# Reshaping an antibody interface against a DUF4258 protein

## The starting design

The target was a DUF4258 domain-containing protein from the Terrabacteria group, possibly a single domain of it, and the binder was an antibody Fv. All structures and binding effects described here were predicted by computation, and none was measured.

Target sequence: MYYDRLVLSARFLRDIVSADFTPQDSRDILQALRVLDGQDDTPFVAVHRLEGDRTGAFAAEVSPTVRVTFEHLDGGQLQMLTCEKLA

Starting design: VH: EVQLLESGGDLIQPGGSLRLSCAASGVTDDDYSDSWVRQAPGKGLEWVSIIRTKGKIYYADSVKGRFTISRDNSKNTLYLQMHSLRAEDTAVYYCARGSRFTTESVWGKGTTVTVSS VL: DIVMTQSPSFLSASVGDRVTITCRASQGINRALAWYQQKPGKAPKLLIQAASALQSGVPSRFSGSGSGTEFTLTISSLQPEDFATYYCQQLYLIPATFGQGTKVEIK

Structure prediction before any mutation:
């Protein structure tokens, strides 16, 4: 997987291979990563700061059931932190 | 803190051309997208154009082929070159800036374009 | 294009009222929706992004909810400074279309 502006943490890599994700979830996650990296512009991914997080971590809403979290790194890179299946 | 200031709005005849400018100040290094949004008198907001972080450009169908968005990073200035202006282009034109992820969190005060015989 | 339809287009309310404005998308947009407030003669101000994330400095009486095609902006107790026009904007696909607006006036 080639990304100019993303750093995939060990936790994130472990999360994305969870058996909880359907094949459609996996496609949605990969598409969102291309958008977050800046390879694609659409569909836009809704991004917001996580409330109460003093480190300034962010959530990207990949789909109604999938969320990823990340933090900003120097030089415009993002460290991908978690990938979560929502109820 | 980023501030945006539009200029170049004027009264112009149908078929005319006009270039709007949007000067950004308070900016150092940025991963951002810049947009033009317009509002006709007494009407709602209409998305016009965006130039994305890596320079990809998109237009509303109503302005494609007539309007050109551009950005001069050395001057921290966004432009909207308008050609073949029509009465329905009459509006206040806002420039707006978001990060590469957030929507238009910073807005200019607007510049008024009036297209009238 | 994704059509955004706000309801109502106009409402009259009293200070202290609970106000609810809805925004419906013509197709699913996940949570990619923003709400703006605009007062006469001024630029729009971002209130809420990602359907429910309140912008810094926005009073807590403002809240947003929804996902998919149905979204709401709620003002729990309307204040005099809240009389304005409110817009939703979808941020899922280009063009990033706005709703037609909801004008909130004092009764």
């Amino acid at each position: 997987m080639y990304y100019d502006r993303l750093v995939l943490s060990a936790r994130f890599l472990r999360d994305i291979v969870s058996a909880d994700f359907t094949p459609q979830d996996s496609r949605d996650i990969l598409q969102a990563l291309r958008v977050l990296d800046g390879q694609d512009d659409t569909p836009f991914v809704a991004v917001h700061r996580l409330e109460g997080d003093r480190t300034g971590a962010f959530a990207a809403e990949v789909s109604p059931t999938v969320r990823v979290t990340f933090e900003h790194l120097d030089g415009g890179q993002l460290q991908m932190l978690t990938c979560e299946k929502l109820a | 803190e980023v501030q945006l200031l539009e200029s170049g709005g004027d009264l112009i005849q149908p078929g005319g051309s006009l270039r709007l400018s949007c000067a950004a100040s308070g900016v150092t290094d940025d991963d951002y997208s810049d947009s033009w949004v317009r509002q006709a008198p007494g009407k709602g907001l209409e998305w016009v154009s965006i130039i994305r972080t890596k320079g990809k450009i998109y237009y509303a169908d109503s302005v494609k082929g007539r309007f050109t968005i551009s950005r001069d990073n050395s001057k921290n200035t966004l432009y909207l070159q308008m050609h073949s202006l029509r009465a329905e282009d009459t509006a206040v034109y806002y420039c707006a800036r978001g990060s590469r992820f957030t929507t238009e969190s910073v807005w200019g005060k607007g510049t008024t374009v009036t297209v009238s015989s | 294009d994704i059509v955004m339809t706000q309801s109502p287009s106009f409402l009259s309310a009293s200070v202290g009222d609970r106000v609810t404005i809805t925004c419906r998308a013509s197709q699913g947009i996940n949570r990619a929706l923003a709400w703006y407030q605009q007062k006469p003669g001024k630029a729009p101000k971002l209130l809420i992004q990602a359907a429910s994330a309140l912008q810094s400095g926005v009073p807590s009486r403002f809240s947003g909810s929804g996902s998919g095609t149905e979204f709401t902006l709620t003002i729990s107790s309307l204040q005099p400074e809240d009389f304005a026009t409110y817009y939703c904007q979808q941020l899922y696909l280009i063009p990033a279309t706005f709703g037609q607006g909801t004008k909130v006036e004092i009764k």

H: and L: mark the antibody's heavy and light chains, and unprefixed residues belong to the target. Numbering is sequential along each chain and follows no antibody scheme.

In the starting model, CDR-H3 laid H:F101 against hydrophobic L36, V47, F70 and L78, while H:R100 hydrogen-bonded to the target's backbone. R5 formed a salt bridge with H:D31 but also lay near the positive H:K54 and H:R100. Both chains met the loop spanning D41 to F44, and the light chain also covered H48 and the stretch from E61 to P64. Each step was built on, and compared with, the best design so far, called the reference.

## Step 1: L:I94P

L:I94 in CDR-L3, which rested against F44, became proline. The modelled interaction got stronger, and this design became the reference. Proline kept the F44 contact and added T42, which L:L93 now touched too, while L:R31 gained a salt bridge with E61. Because proline restricts the backbone, it may have held CDR-L3 in a shape suited to the target's loop.

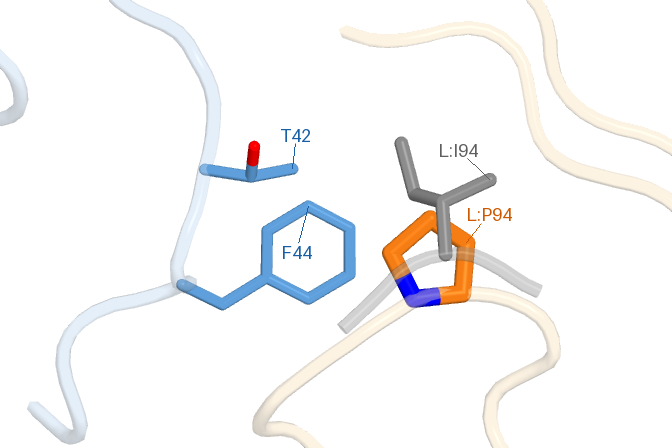
L:I94P is shown with the old side chain in gray, the new one in orange, and target residues T42 and F44 in blue. Each close-up shows one of several predicted models, with close polar atoms joined by dashes; the text goes by what most predictions agree on, which may be fewer bonds.

## Step 2: H:T102S/L:A50V

Serine replaced H:T102, a CDR-H3 residue with no stable contact, and valine replaced L:A50, which lay against H48 from CDR-L2. The pair was expected to reduce affinity sharply and was dropped. Valine touched A46 instead, and neighboring L:Q49 also lost H48. A branched side chain may have been too bulky there, although the replacements were not tested separately.

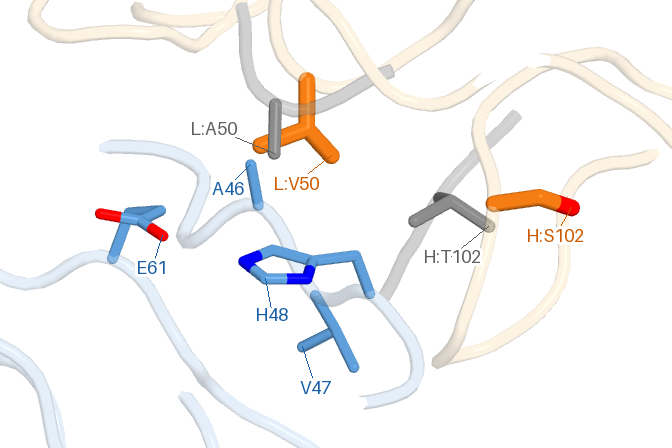
L:A50V and H:T102S are shown with A46, V47, H48 and E61.

## Step 3: H:R100V/L:P94H

H:R100, which touched L78 and hydrogen-bonded to the backbone of L36 and G76, became valine. L:P94, against T42 and F44, became histidine. This design was expected to be a far weaker binder, so the reference stayed. It could not be placed reliably on the target, leaving no contacts to explain the loss or assign it to either replacement.

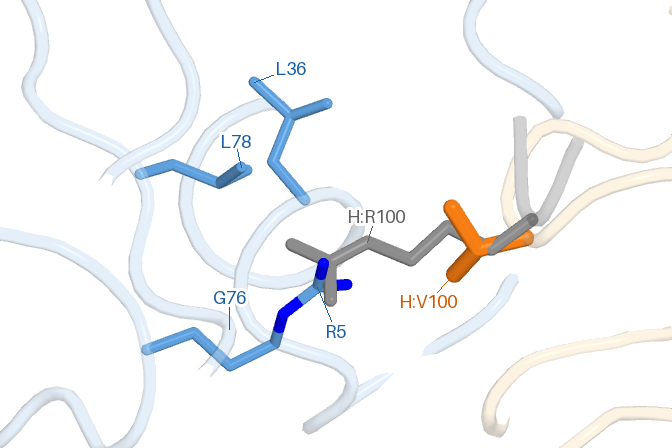
The site of H:R100V is shown with R5, L36, G76 and L78.

## Step 4: L:A32N

In CDR-L1, L:A32 only grazed A46 and was replaced by asparagine. Predicted affinity was essentially unchanged, and alanine was retained. Asparagine settled against A46 and hydrogen-bonded to the F44 backbone. An amide must shed water to make such a bond, a cost that may have cancelled the gain.

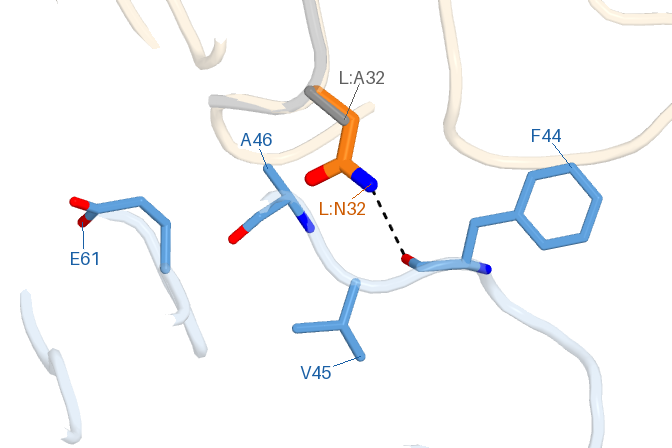
L:A32N is shown with F44, V45, A46 and E61.

## Step 5: H:T102L

H:T102, still without a steady partner, became leucine. The modelled interaction stayed about as strong, leaving the reference in place. Leucine found no partner either. Elsewhere, H:F101 reached H72 and L:L91 reached F44, while losses included the salt bridge from L:R31 to E61. Extra hydrophobic bulk probably offered little without a surface to cover.

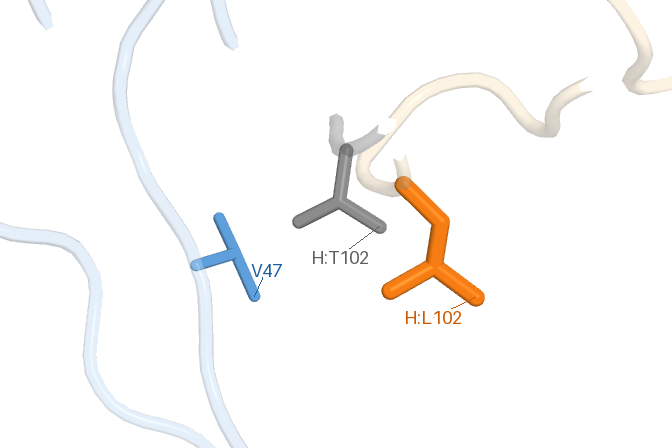
H:T102L is shown with V47.

## Step 6: H:F101T/L:R31K

Threonine replaced H:F101, whose ring lay against L36, V47 and F70. Lysine replaced L:R31 in CDR-L1, which paired with E61 near the positive R67. Together they were expected to enhance affinity, and both entered the reference.

H:T101 touched R5, F70 and L78, hydrogen-bonded to R5, and bonded through its backbone to H72. Nearby, H:T103 reached V47. L:K31 stayed against E61 without the salt bridge. A small residue with both a methyl and a hydroxyl may have suited this partly polar patch better than a ring, though neither replacement's contribution was isolated.

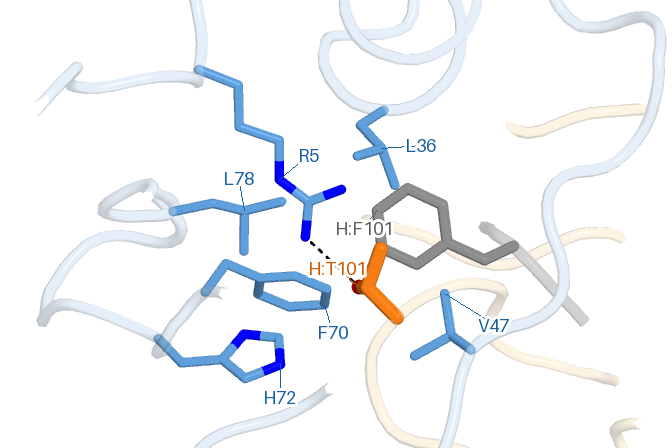
H:F101T is shown with R5, L36, V47, F70, H72 and L78, with the old binder overlaid on the new pose.

## Step 7: H:S33N/H:R52T

H:S33 in CDR-H1, which had no lasting contact, became asparagine. H:R52 in CDR-H2, salt-bridged to D41, became threonine. The modelled interaction got weaker, and neither was kept. Both new residues touched P43, with asparagine bonding to its backbone, and threonine hydrogen-bonded to D41. However, H:Y58 lost its hydrogen bond and packing with D41. Disturbing the arrangement around that aspartate may have cost more than the new contacts returned.

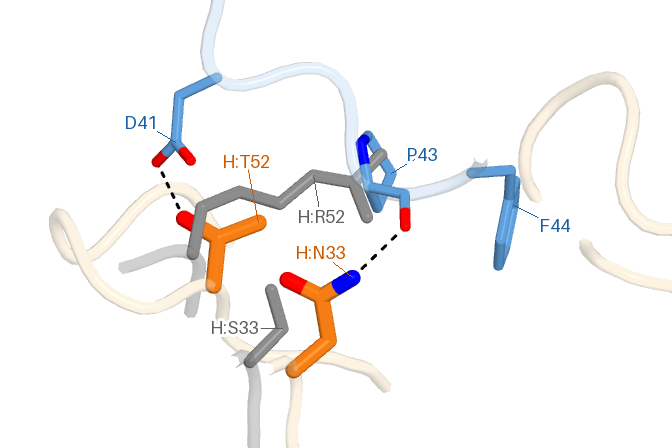
H:R52T and H:S33N are shown with D41, P43 and F44.

## Step 8: L:N30Y

Tyrosine replaced L:N30, a CDR-L1 residue that hydrogen-bonded to the E61 backbone and leaned on S63. A much weaker binder was predicted, and the change was discarded. Tyrosine made no persistent contact, and adjacent L:K31 came away from E61. The short amide apparently met the backbone in a way the long aromatic side chain could not.

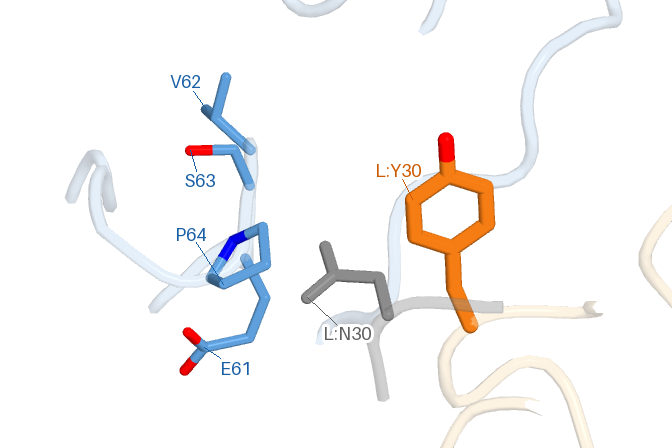
L:N30Y is shown with E61, V62, S63 and P64.

## Step 9: H:R52T/L:A32N

This step combined threonine in place of H:R52, the salt-bridge partner of D41, with asparagine in place of L:A32, which skimmed F44 and A46. The combination was expected to reduce affinity and was set aside. Threonine bonded to D41 and asparagine to the F44 backbone, but H:Y58 again lost D41. Since L:A32N had been neutral in an earlier reference, H:R52T was the likelier cause.

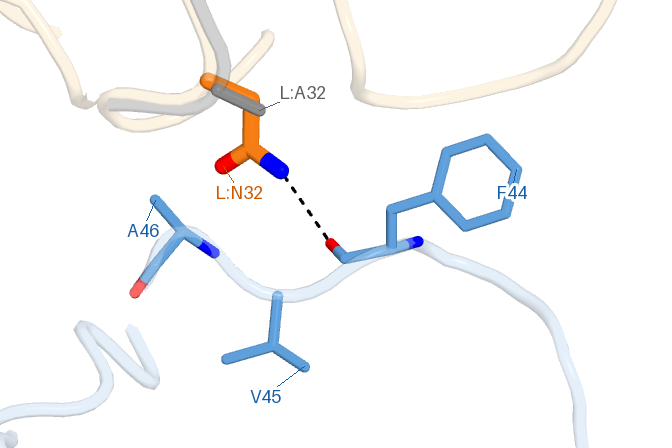
L:A32N is shown with F44, V45 and A46.

## Step 10: H:D31I/H:R52N

H:D31 in CDR-H1, salt-bridged to R5, became isoleucine, and H:R52, salt-bridged to D41, became asparagine. The modelled interaction got stronger, making this the new reference.

Isoleucine lay against R5, asparagine hydrogen-bonded to D41, and H:T101 gained a hydrogen bond to H72. Unlike the H:R52T designs, this one kept H:Y58 on D41, suggesting that this arrangement mattered more than a positive charge at H:52. Exposed salt bridges often contribute little because water competes for both charges. The gain could be credited only to the pair.

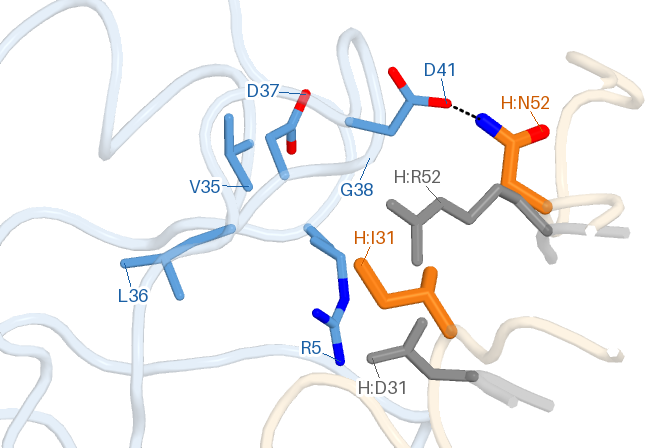
H:D31I and H:R52N are shown with R5, V35 to G38, and D41.

## Step 11: H:T103G/L:L91N

Glycine replaced H:T103, which touched V47 and F58 from CDR-H3, and asparagine replaced L:L91, which touched F44 from CDR-L3. The result was expected to be a weaker binder and was not carried forward. Glycine hardly reached V47, and H:T101 lost F70, although H:T102 picked up F58. Asparagine remained against F44. Both replacements removed nonpolar surface facing hydrophobic residues, so either could have been responsible.

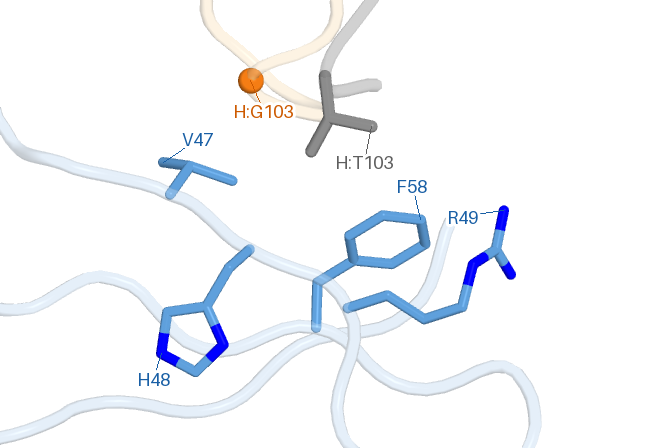
H:T103G is shown with V47, H48, R49 and F58.

## Step 12: H:S33N/H:T53R

H:S33 became asparagine and H:T53, in CDR-H2, became arginine; neither original residue had a stable contact. The modelled interaction got far weaker, and the reference stood. Asparagine found no partner, arginine merely brushed D37 and G38, and H:T101 lost a hydrogen bond to H72. These modest changes did not explain so large a drop.

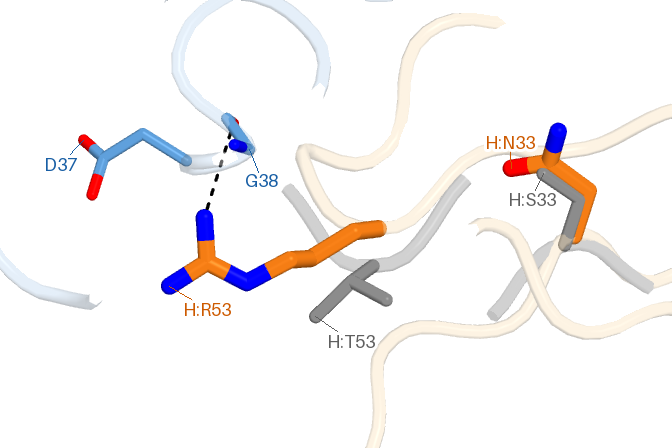
H:T53R and H:S33N are shown with D37 and G38.

## Step 13: H:R100V

H:R100, which by now rested on F44 without its earlier backbone bonds, was changed to valine on its own. Little change in affinity was expected, and arginine stayed. Valine made only glancing contact with V35 and V47, suggesting that the arginine side chain was dispensable here. That cast suspicion on L:P94H in step 3, though H:R100 had different contacts then and might have mattered more.

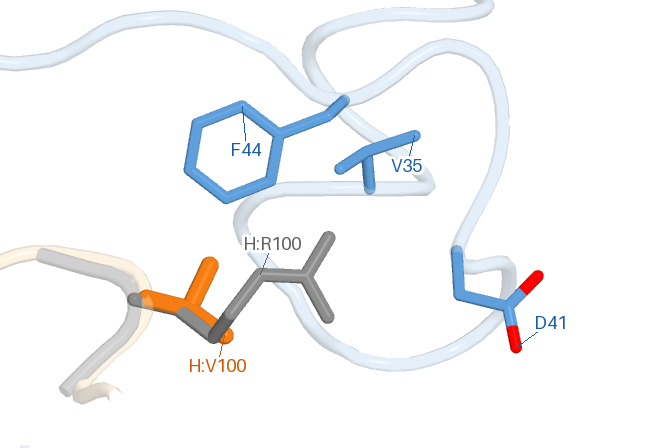
H:R100V is shown with V35, D41 and F44.

## Step 14: H:T53R/H:I57T

Arginine replaced H:T53 and threonine replaced H:I57, both CDR-H2 residues without a steady hold on the target. The pair was expected to reduce affinity greatly and was rejected. Threonine made no lasting contact, while arginine sat near R5, where like charges could repel. That approach was not seen in step 12, so poor accommodation of the long side chain may better explain both losses. H:T53R was never tested alone.

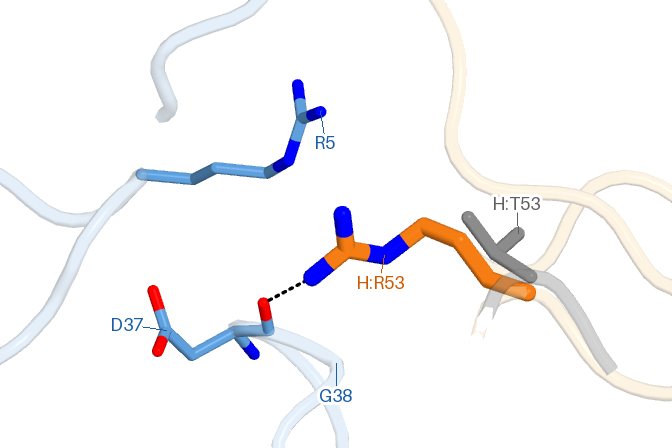
H:T53R is shown with R5, D37 and G38.

## Step 15: L:Y92W/L:L93I

In CDR-L3, L:Y92 lay on P43 and shared a backbone-to-backbone hydrogen bond with F44, while L:L93 touched T42 and P43. They became tryptophan and isoleucine, respectively. The modelled interaction weakened greatly, and neither was adopted. Tryptophan kept P43 but lost the backbone bond, and isoleucine lost steady contact. Although chemically conservative, a larger ring and a branch nearer the backbone may have shifted a closely fitted loop.

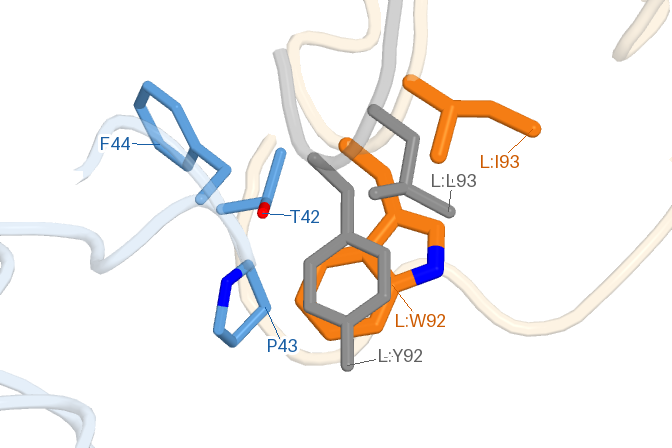
L:Y92W and L:L93I are shown with T42, P43 and F44.

## The resulting design

The best design was the reference from step 10, carrying H:D31I/H:R52N/H:F101T and L:R31K/L:I94P. It was expected to be a far stronger binder than the starting design, and its interface was predicted with confidence.

Final design: VH: EVQLLESGGDLIQPGGSLRLSCAASGVTDDIYSDSWVRQAPGKGLEWVSIINTKGKIYYADSVKGRFTISRDNSKNTLYLQMHSLRAEDTAVYYCARGSRTTTESVWGKGTTVTVSS VL: DIVMTQSPSFLSASVGDRVTITCRASQGINKALAWYQQKPGKAPKLLIQAASALQSGVPSRFSGSGSGTEFTLTISSLQPEDFATYYCQQLYLPPATFGQGTKVEIK

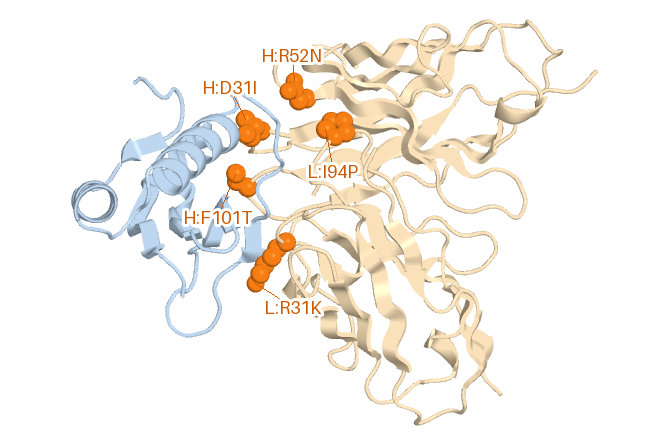
The final complex is shown with the target in pale blue, the binder in pale orange, and side chains that differ from the start as orange spheres.

## What this target wants from a binder

On the heavy chain, the predictions favored compact side chains that combine packing with hydrogen bonding. H:T101 bonded to R5 and H72 while touching F70 and L78, and H:T103 covered V47 and F58. D41 was best met by an amide at H:52 together with H:Y58, and R5 accepted nonpolar H:I31 while H:D30 supplied a salt bridge.

On the light chain, they favored a short amide at L:30 for the E61 backbone and proline at L:94 beside T42, the preferences best supported by single replacements. Paired replacements suggested keeping L:50 small against H48, L:91 hydrophobic against F44, and L:Y92 and L:L93 fitted to the loop from T42 to F44.

The predictions argued against bulk at L:30 and, less directly, against arginine at H:53, threonine at H:52 and glycine at H:103. Added hydrogen bonds did not by themselves raise predicted affinity, so a new contact is best weighed against those it displaces.